Interviewer: The target is a DUF1510 domain-containing protein from Bacillus, with this sequence: MVKTNGNENKEEEKTVSQEKDLQTNPSWKPIGTEQGAKPEMKFKEGTIDWSEMKKAISYAVDVPESQLIFDFIGNNGNNKAYGNVRDKQNNKKYKVNIDWVENQGWKPASVQVVK

The starting binder is: SMREAFALLAEIARLAPGDPTVMDIVRRKREYLRNNAGEISSNEMQQRINQLRELLEDVQRELRRQQ

A model of the two together, with the target as the first chain:
Amino acid sequence: MVKTNGNENKEEEKTVSQEKDLQTNPSWKPIGTEQGAKPEMKFKEGTIDWSEMKKAISYAVDVPESQLIFDFIGNNGNNKAYGNVRDKQNNKKYKVNIDWVENQGWKPASVQVVK
Amino acid sequence: SMREAFALLAEIARLAPGDPTVMDIVRRKREYLRNNAGEISSNEMQQRINQLRELLEDVQRELRRQQ
Repeated sequence: MVKTNGNENKEEEKTVSQEKDLQTNPSWKPIGTEQGAKPEMKFKEGTIDWSEMKKAISYAVDVPESQLIFDFIGNNGNNKAYGNVRDKQNNKKYKVNIDWVENQGWKPASVQVVK
Repeated sequence: SMREAFALLAEIARLAPGDPTVMDIVRRKREYLRNNAGEISSNEMQQRINQLRELLEDVQRELRRQQ
């Protein structure tokens, strides 16, 4: 981690690497939805929104929902959400961004291991 | 603010002490707030408060429906 002045060092153009352990996966697909074109964006346990967001987050980190603790799921902009979760078995923490795909549901956008 | 979030959680617990689903939510959120007090951004704290206000409204509505 470093703030480097880009104007004279060639520390260069390492912008293609993902420094914060932020991971993306081009094979991620939307998880499907029962809501339709747009999510209602309800961040309340017990709603279909919540259920579908948990499913997308579990898929993104490849950890079963029952093994995750969903510390928070929140709004991340228009048709965007995020989750802070922990794996019960190893205490790894993840921040997961998910984006809505019209009529197809939440699709993982990135996963970051945090500590 | 953190104080507001705890006050909302206390009110939710007071109104629905026999609802195990609600009380599990309250327990988990209190624990998280206590353990992460300095690491919650102001934007996330406001979202947490908004979610708690919505939960409180739902609990109040359910109590009125059970009259």

Designer: Structures and outcomes alike come from computer predictions, not from laboratory measurement.

Interviewer: Imagine a binder that differs from the starting design only by Q47N. How would its affinity compare?

Designer: Its predicted affinity is far lower. Q47, on the binder's third helix, rests against the target's F72, G74 and N75 and hydrogen bonds to the backbone of N75. Asparagine keeps the amide but is one carbon shorter, so it may be unable to reach that backbone. The variant has no reliable placement on the target, and the starting design remains the current lead.

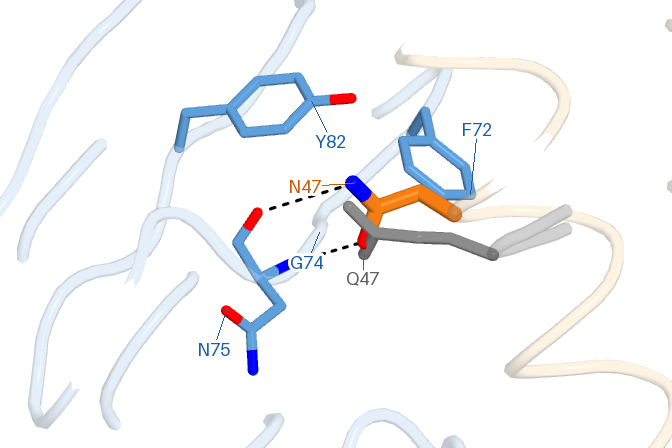
Q47N beside target residues F72, G74, N75 and Y82, with the old side chain in gray, the new one in orange and the target's residues in blue. The close-ups each come from a single predicted structure, whose polar contacts are dashed; some don't hold up in repeat predictions, and the text doesn't count them.

Interviewer: What does E44F/D58E do to the strength of the complex?

Designer: It is predicted to weaken it greatly. Both positions are on helix 3, where E44 touches the target's F72 and hydrogen bonds to its Y82, while D58 forms a salt bridge with its K44. Phenylalanine cannot make that hydrogen bond, and a longer acid could disturb the bridge. With no clear binding geometry for the pair, I cannot divide the blame. Neither substitution is kept.

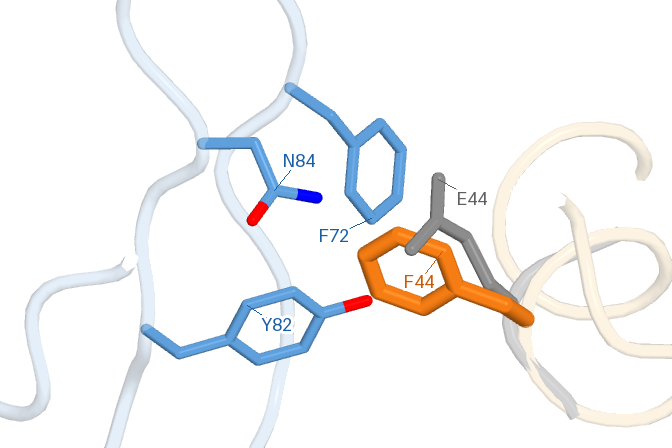
E44F, with the variant laid onto the earlier design's pose, near target residues F72, Y82 and N84.

Interviewer: Does I25Q make the binder bind better?

Designer: Yes, predicted binding goes up. Position 25, on helix 2, lies against the target's E45 both before and after. A polar amide is plausibly a better neighbor for that charged side chain than a hydrophobic isoleucine, although no new hydrogen bond appears to explain the gain. The I25Q variant becomes the current lead.

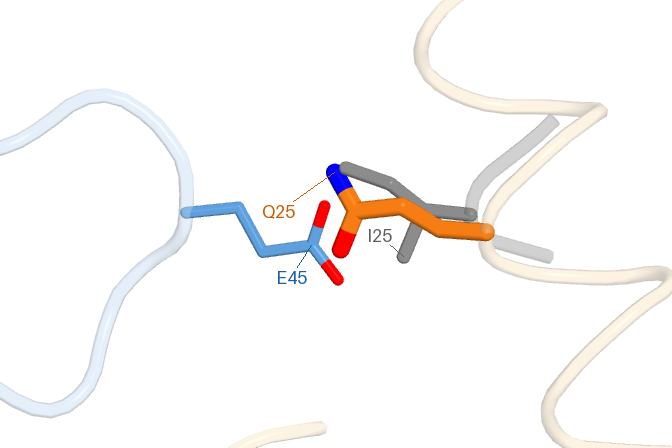
I25Q next to the target's E45.

Interviewer: Is the D58E/R64Q variant a stronger binder than the current lead?

Designer: No, it is modelled as weaker, so both substitutions are dropped. The binder's E58 still touches the target's K44, but the salt bridge that D58 makes is gone. Position 64, further along helix 3, has no lasting contact with either side chain. The extra carbon at 58 may put the charge out of position, though a contribution from R64Q cannot be excluded.

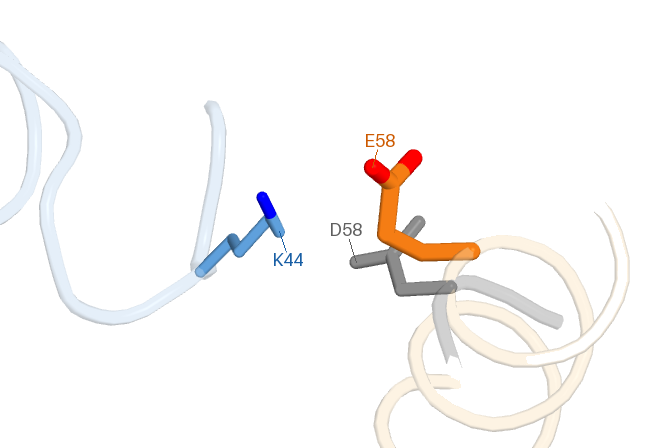
D58E next to the target's K44.

Interviewer: Suppose the only change to the current lead is E44Q. How does affinity compare?

Designer: The computed affinity is far lower. In the current lead, E44 sits against the target's F72 and Y82 and hydrogen bonds to its Y82 and N84. Glutamine is nearly the same size, but it removes the charge and swaps an accepting oxygen for a donor group. The variant's position on the target is uncertain, so I can only infer that this site prefers a carboxylate. E44 stays.

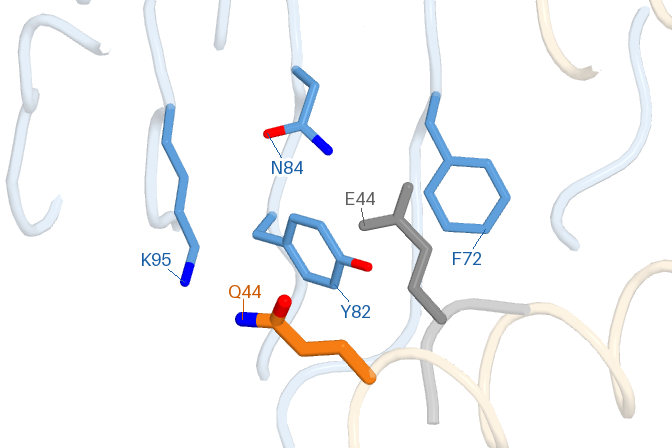
E44Q among target residues F72, Y82, N84 and K95.

Interviewer: How does N36Y/Q47E affect the complex?

Designer: It weakens it sharply in the prediction. The binder's N36, on helix 2, only grazes the target's K93, while Q47 has its hydrogen bond to the target's N75 backbone. Tyrosine adds bulk, and glutamate adds charge while losing the ability to donate a hydrogen bond. Either could hurt, and no dependable bound structure emerges to tell them apart. The current lead is unchanged.

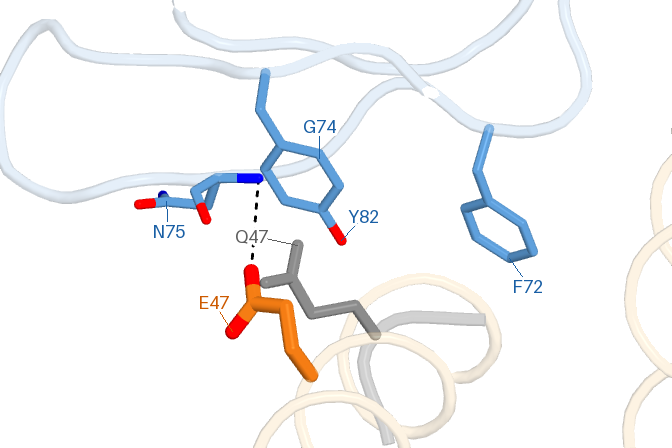
Q47E with target residues F72, G74, N75 and Y82.

Interviewer: Does R28K/R48L improve binding?

Designer: Yes, binding is expected to rise, and both substitutions are carried forward. On helix 2, K28 gives up the salt bridge that R28 makes with the target's E45. On helix 3, L48 still lies against the target's F72 but loses arginine's hydrogen bond to the D71 backbone.

Elsewhere, the binder's K29 now bonds to that backbone, and its Y32 gains contact with the target's F72 and a hydrogen bond to N84. Leucine may suit the aromatic ring and let its neighbors settle in, but this trial alone cannot credit either substitution.

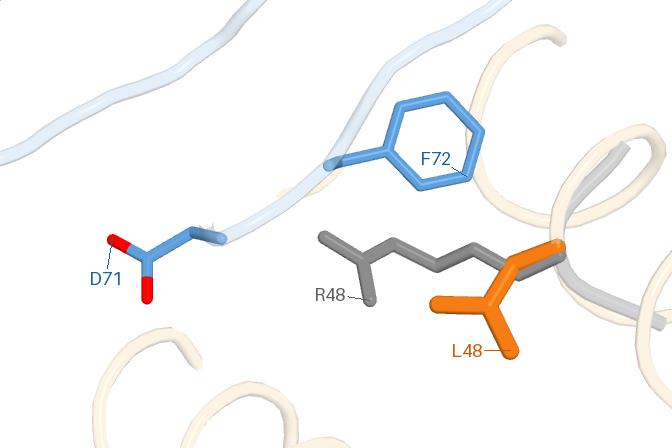
R48L beside the target's D71 and F72.

Interviewer: On this new background, is the E44Q variant a stronger binder?

Designer: No, it is predicted to be weaker, and it is not kept. This time the contacts can be compared. The binder's Q44 still touches the target's F72, but loses the contact with Y82 and the hydrogen bonds to Y82 and N84. The binder's Q51 also slips off F72. That supports the idea that the carboxylate helps hold helix 3 in place against the target's strands.

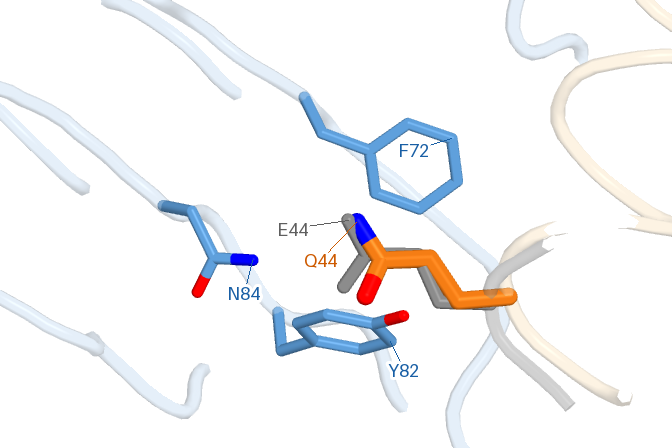
E44Q with target residues F72, Y82 and N84.

Interviewer: Picture the current lead with just E39G. Where does its affinity fall?

Designer: Predicted affinity is roughly unchanged. E39 sits in a binder loop and only brushes the target's K93, and glycine makes no persistent contact. Opposite charges nearby can look useful, but this fleeting pairing seems to contribute little. The current lead keeps E39.

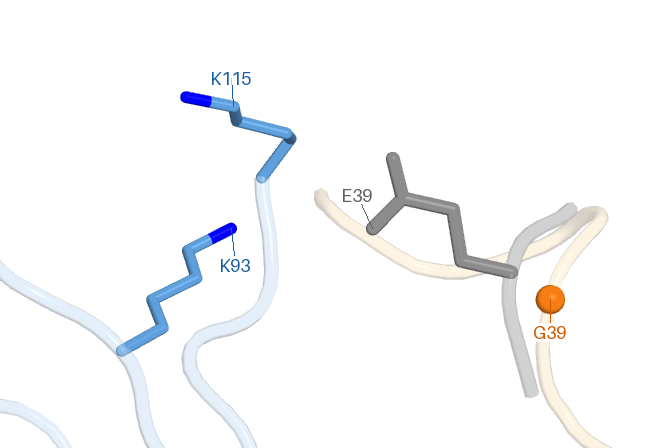
E39G with the target's K93 and K115.

Interviewer: What does Q47I do to the strength of the complex?

Designer: It weakens the modelled complex severely and is discarded. The binder's Q47 lies over the target's G74 and N75, bonding to the N75 backbone, whereas the isoleucine variant finds no convincing way to sit on the target. Isoleucine branches close to the main chain and has no polar tip. Together with Q47N, this suggests that the position needs both reach and a hydrogen-bonding group.

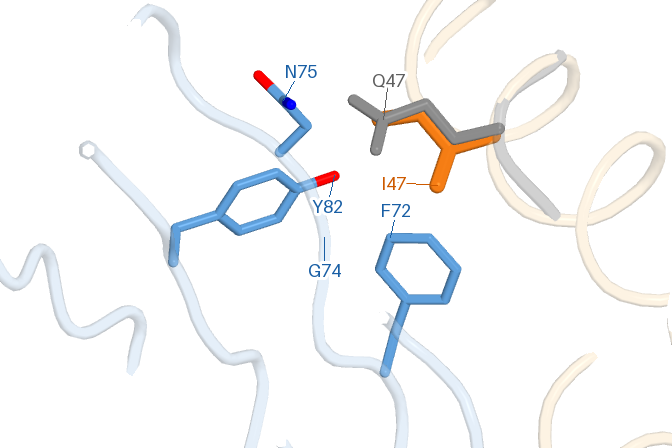
Q47I, with the variant laid onto the earlier design's pose, near target residues F72, G74, N75 and Y82.

Interviewer: Does E44K/L48I make the binder hold the target better?

Designer: No, it is predicted to bind far worse, and neither substitution is kept. Lysine reverses the charge where the binder's E44 bonds to the target's Y82 and N84. Isoleucine reshapes the side chain that meets the target's F72, and it favors helices less than leucine does. Earlier results make E44K the natural suspect, but the two come together, and the new contacts cannot be read reliably.

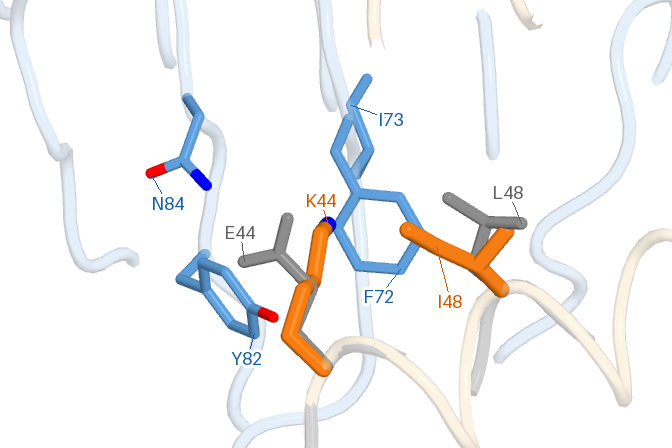
E44K/L48I, laid onto the earlier design's pose, with target residues F72, I73, Y82 and N84.

Interviewer: Is the Y32K variant stronger than the current lead?

Designer: No, it is computed to be much weaker. From helix 2, Y32 presses against the target's D71 and F72 and hydrogen bonds to its N84. Lysine might seem a good partner for the acidic D71, yet the variant has no well-defined bound arrangement. A flexible charged chain probably cannot replace a broad ring tipped with a hydroxyl. Y32 stays.

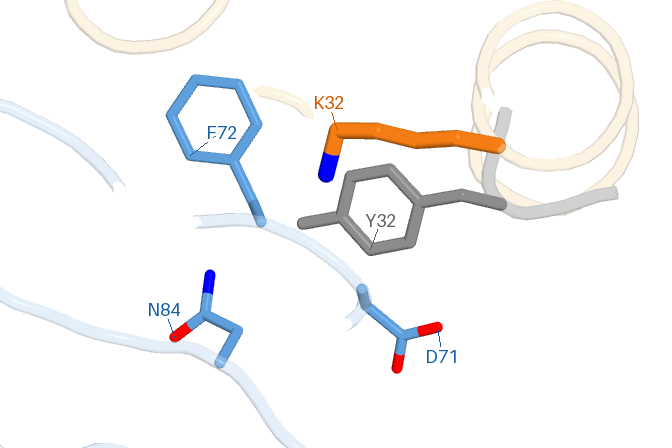
Y32K beside target residues D71, F72 and N84.

Interviewer: Imagine changing only Q51M. How would affinity compare?

Designer: The expected affinity is far lower. Q51, on helix 3, nestles against the target's F43 and F72 and hydrogen bonds to the backbone of its I73. Methionine keeps both aromatic contacts but loses the hydrogen bond. Even beside two phenylalanines, then, hydrophobic contact appears insufficient, perhaps because it leaves a backbone group covered and without a partner. The current lead retains Q51.

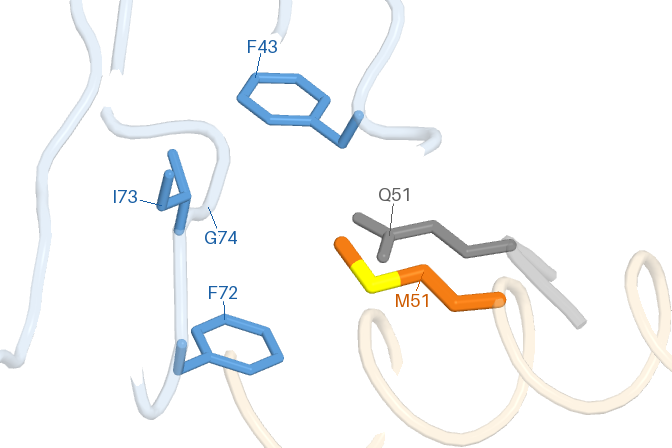
Q51M among target residues F43, F72, I73 and G74.

Interviewer: What effect does K28R have on the complex?

Designer: It strengthens it in the prediction, and this variant becomes the current lead. The binder's K28 has no stable contact, while arginine restores the salt bridge to the target's E45. Both are positive, so arginine's longer reach and broader charged group probably make the difference. This also separates the earlier R28K/R48L pair: the gain evidently comes from R48L, despite a cost from R28K.

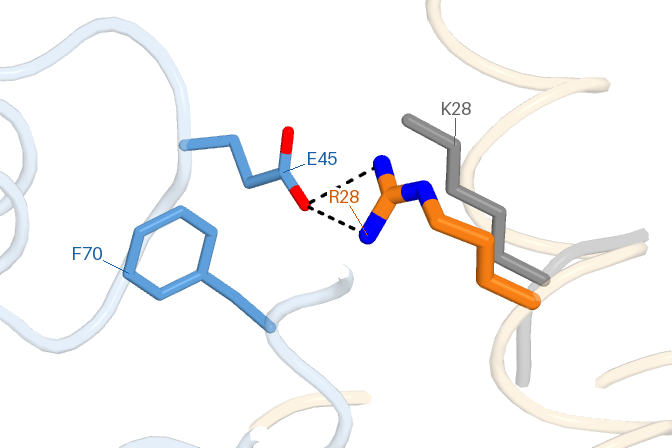
K28R with the target's E45 and F70.

Interviewer: Does D24S/E44Q increase binding?

Designer: No, modelled binding is worse, and the pair is set aside. Position 24, on helix 2, has no regular contact with the target as either aspartate or serine. The binder's Q44 again stays against the target's F72 while losing the hydrogen bonds to Y82 and N84. That resembles E44Q alone, making it the likelier cause.

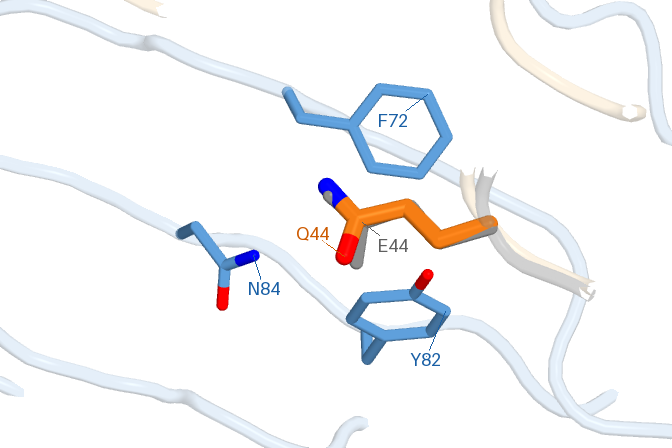
E44Q beside target residues F72, Y82 and N84.

Interviewer: Is the E44Q/E54D variant a stronger binder than the current lead?

Designer: No, the prediction is weaker binding. On helix 3, E54 only skims the target's K44, whereas the shorter D54 rests against it and forms a salt bridge. Meanwhile, Q44 once more loses the bonds to the target's Y82 and N84. Any benefit from the new bridge seems too small to offset that loss, and the effect of E54D alone is unknown. Neither is adopted.

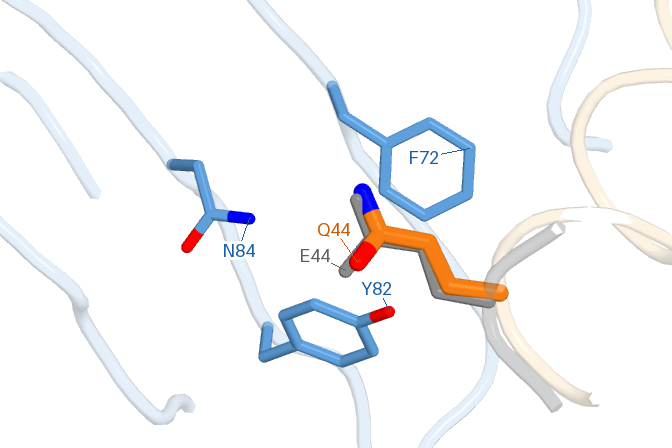
E44Q near the target's F72, Y82 and N84.

Interviewer: Take the current lead with D24S alone. How does its affinity compare?

Designer: Predicted affinity is comparable. Neither side chain at binder position 24 engages the target steadily, so there is little to gain or lose. This supports reading the D24S/E44Q loss as mainly an effect of E44Q. The current lead keeps D24.

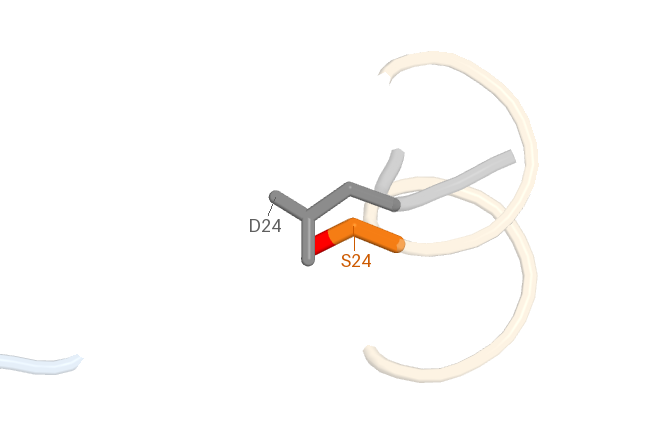
D24S on the binder, with no target residue close enough to be drawn.

Interviewer: Which design comes out best overall?

Designer: The one carrying I25Q/R48L, with arginine back at position 28. It is predicted to bind far better than the starting design, and its interface is modelled with confidence. Its sequence is: SMREAFALLAEIARLAPGDPTVMDQVRRKREYLRNNAGEISSNEMQQLINQLRELLEDVQRELRRQQ

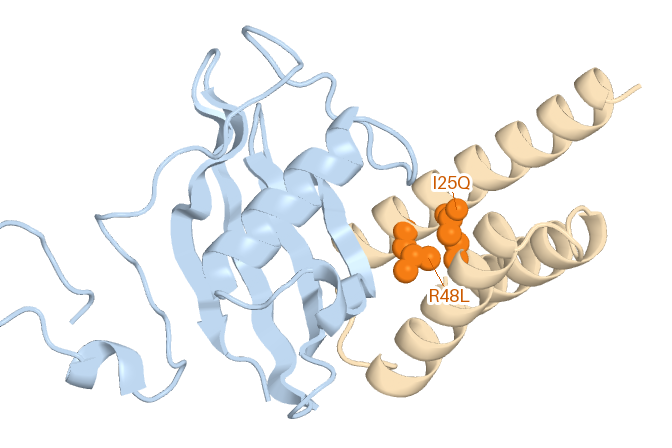
The whole final complex, with the target in pale blue, the binder in pale orange and the side chains changed by I25Q/R48L as orange spheres.

Interviewer: What does this target want from a binder?

Designer: The predictions favor two helices that surround the target's F72 and place polar groups precisely along its strands. On binder helix 3, that means glutamate at 44 for the target's Y82 and N84, and glutamines at 47 and 51 for its N75 and I73 backbones. Leucine is preferred over arginine at 48, against F72. Aspartate at 58 pairs with the target's K44, although the evidence there comes only from paired substitutions.

On binder helix 2, they favor tyrosine at 32 against the target's D71, F72 and N84, with arginine at 28 and glutamine at 25 facing its E45. The binder's K29, E31 and N36 add polar links to the target's D71 backbone, R86 and K93, respectively, but none is tested on its own. Binder positions 24 and 39 tolerate the smaller residues tried.

The predictions argue against removing the charge at 44, replacing the glutamines at 47 or 51 with hydrophobic residues, or trading the ring at 32 for lysine. They also caution against assuming that similar residues are interchangeable: Q47N keeps the amide and R28K keeps the charge, yet each lowers predicted binding.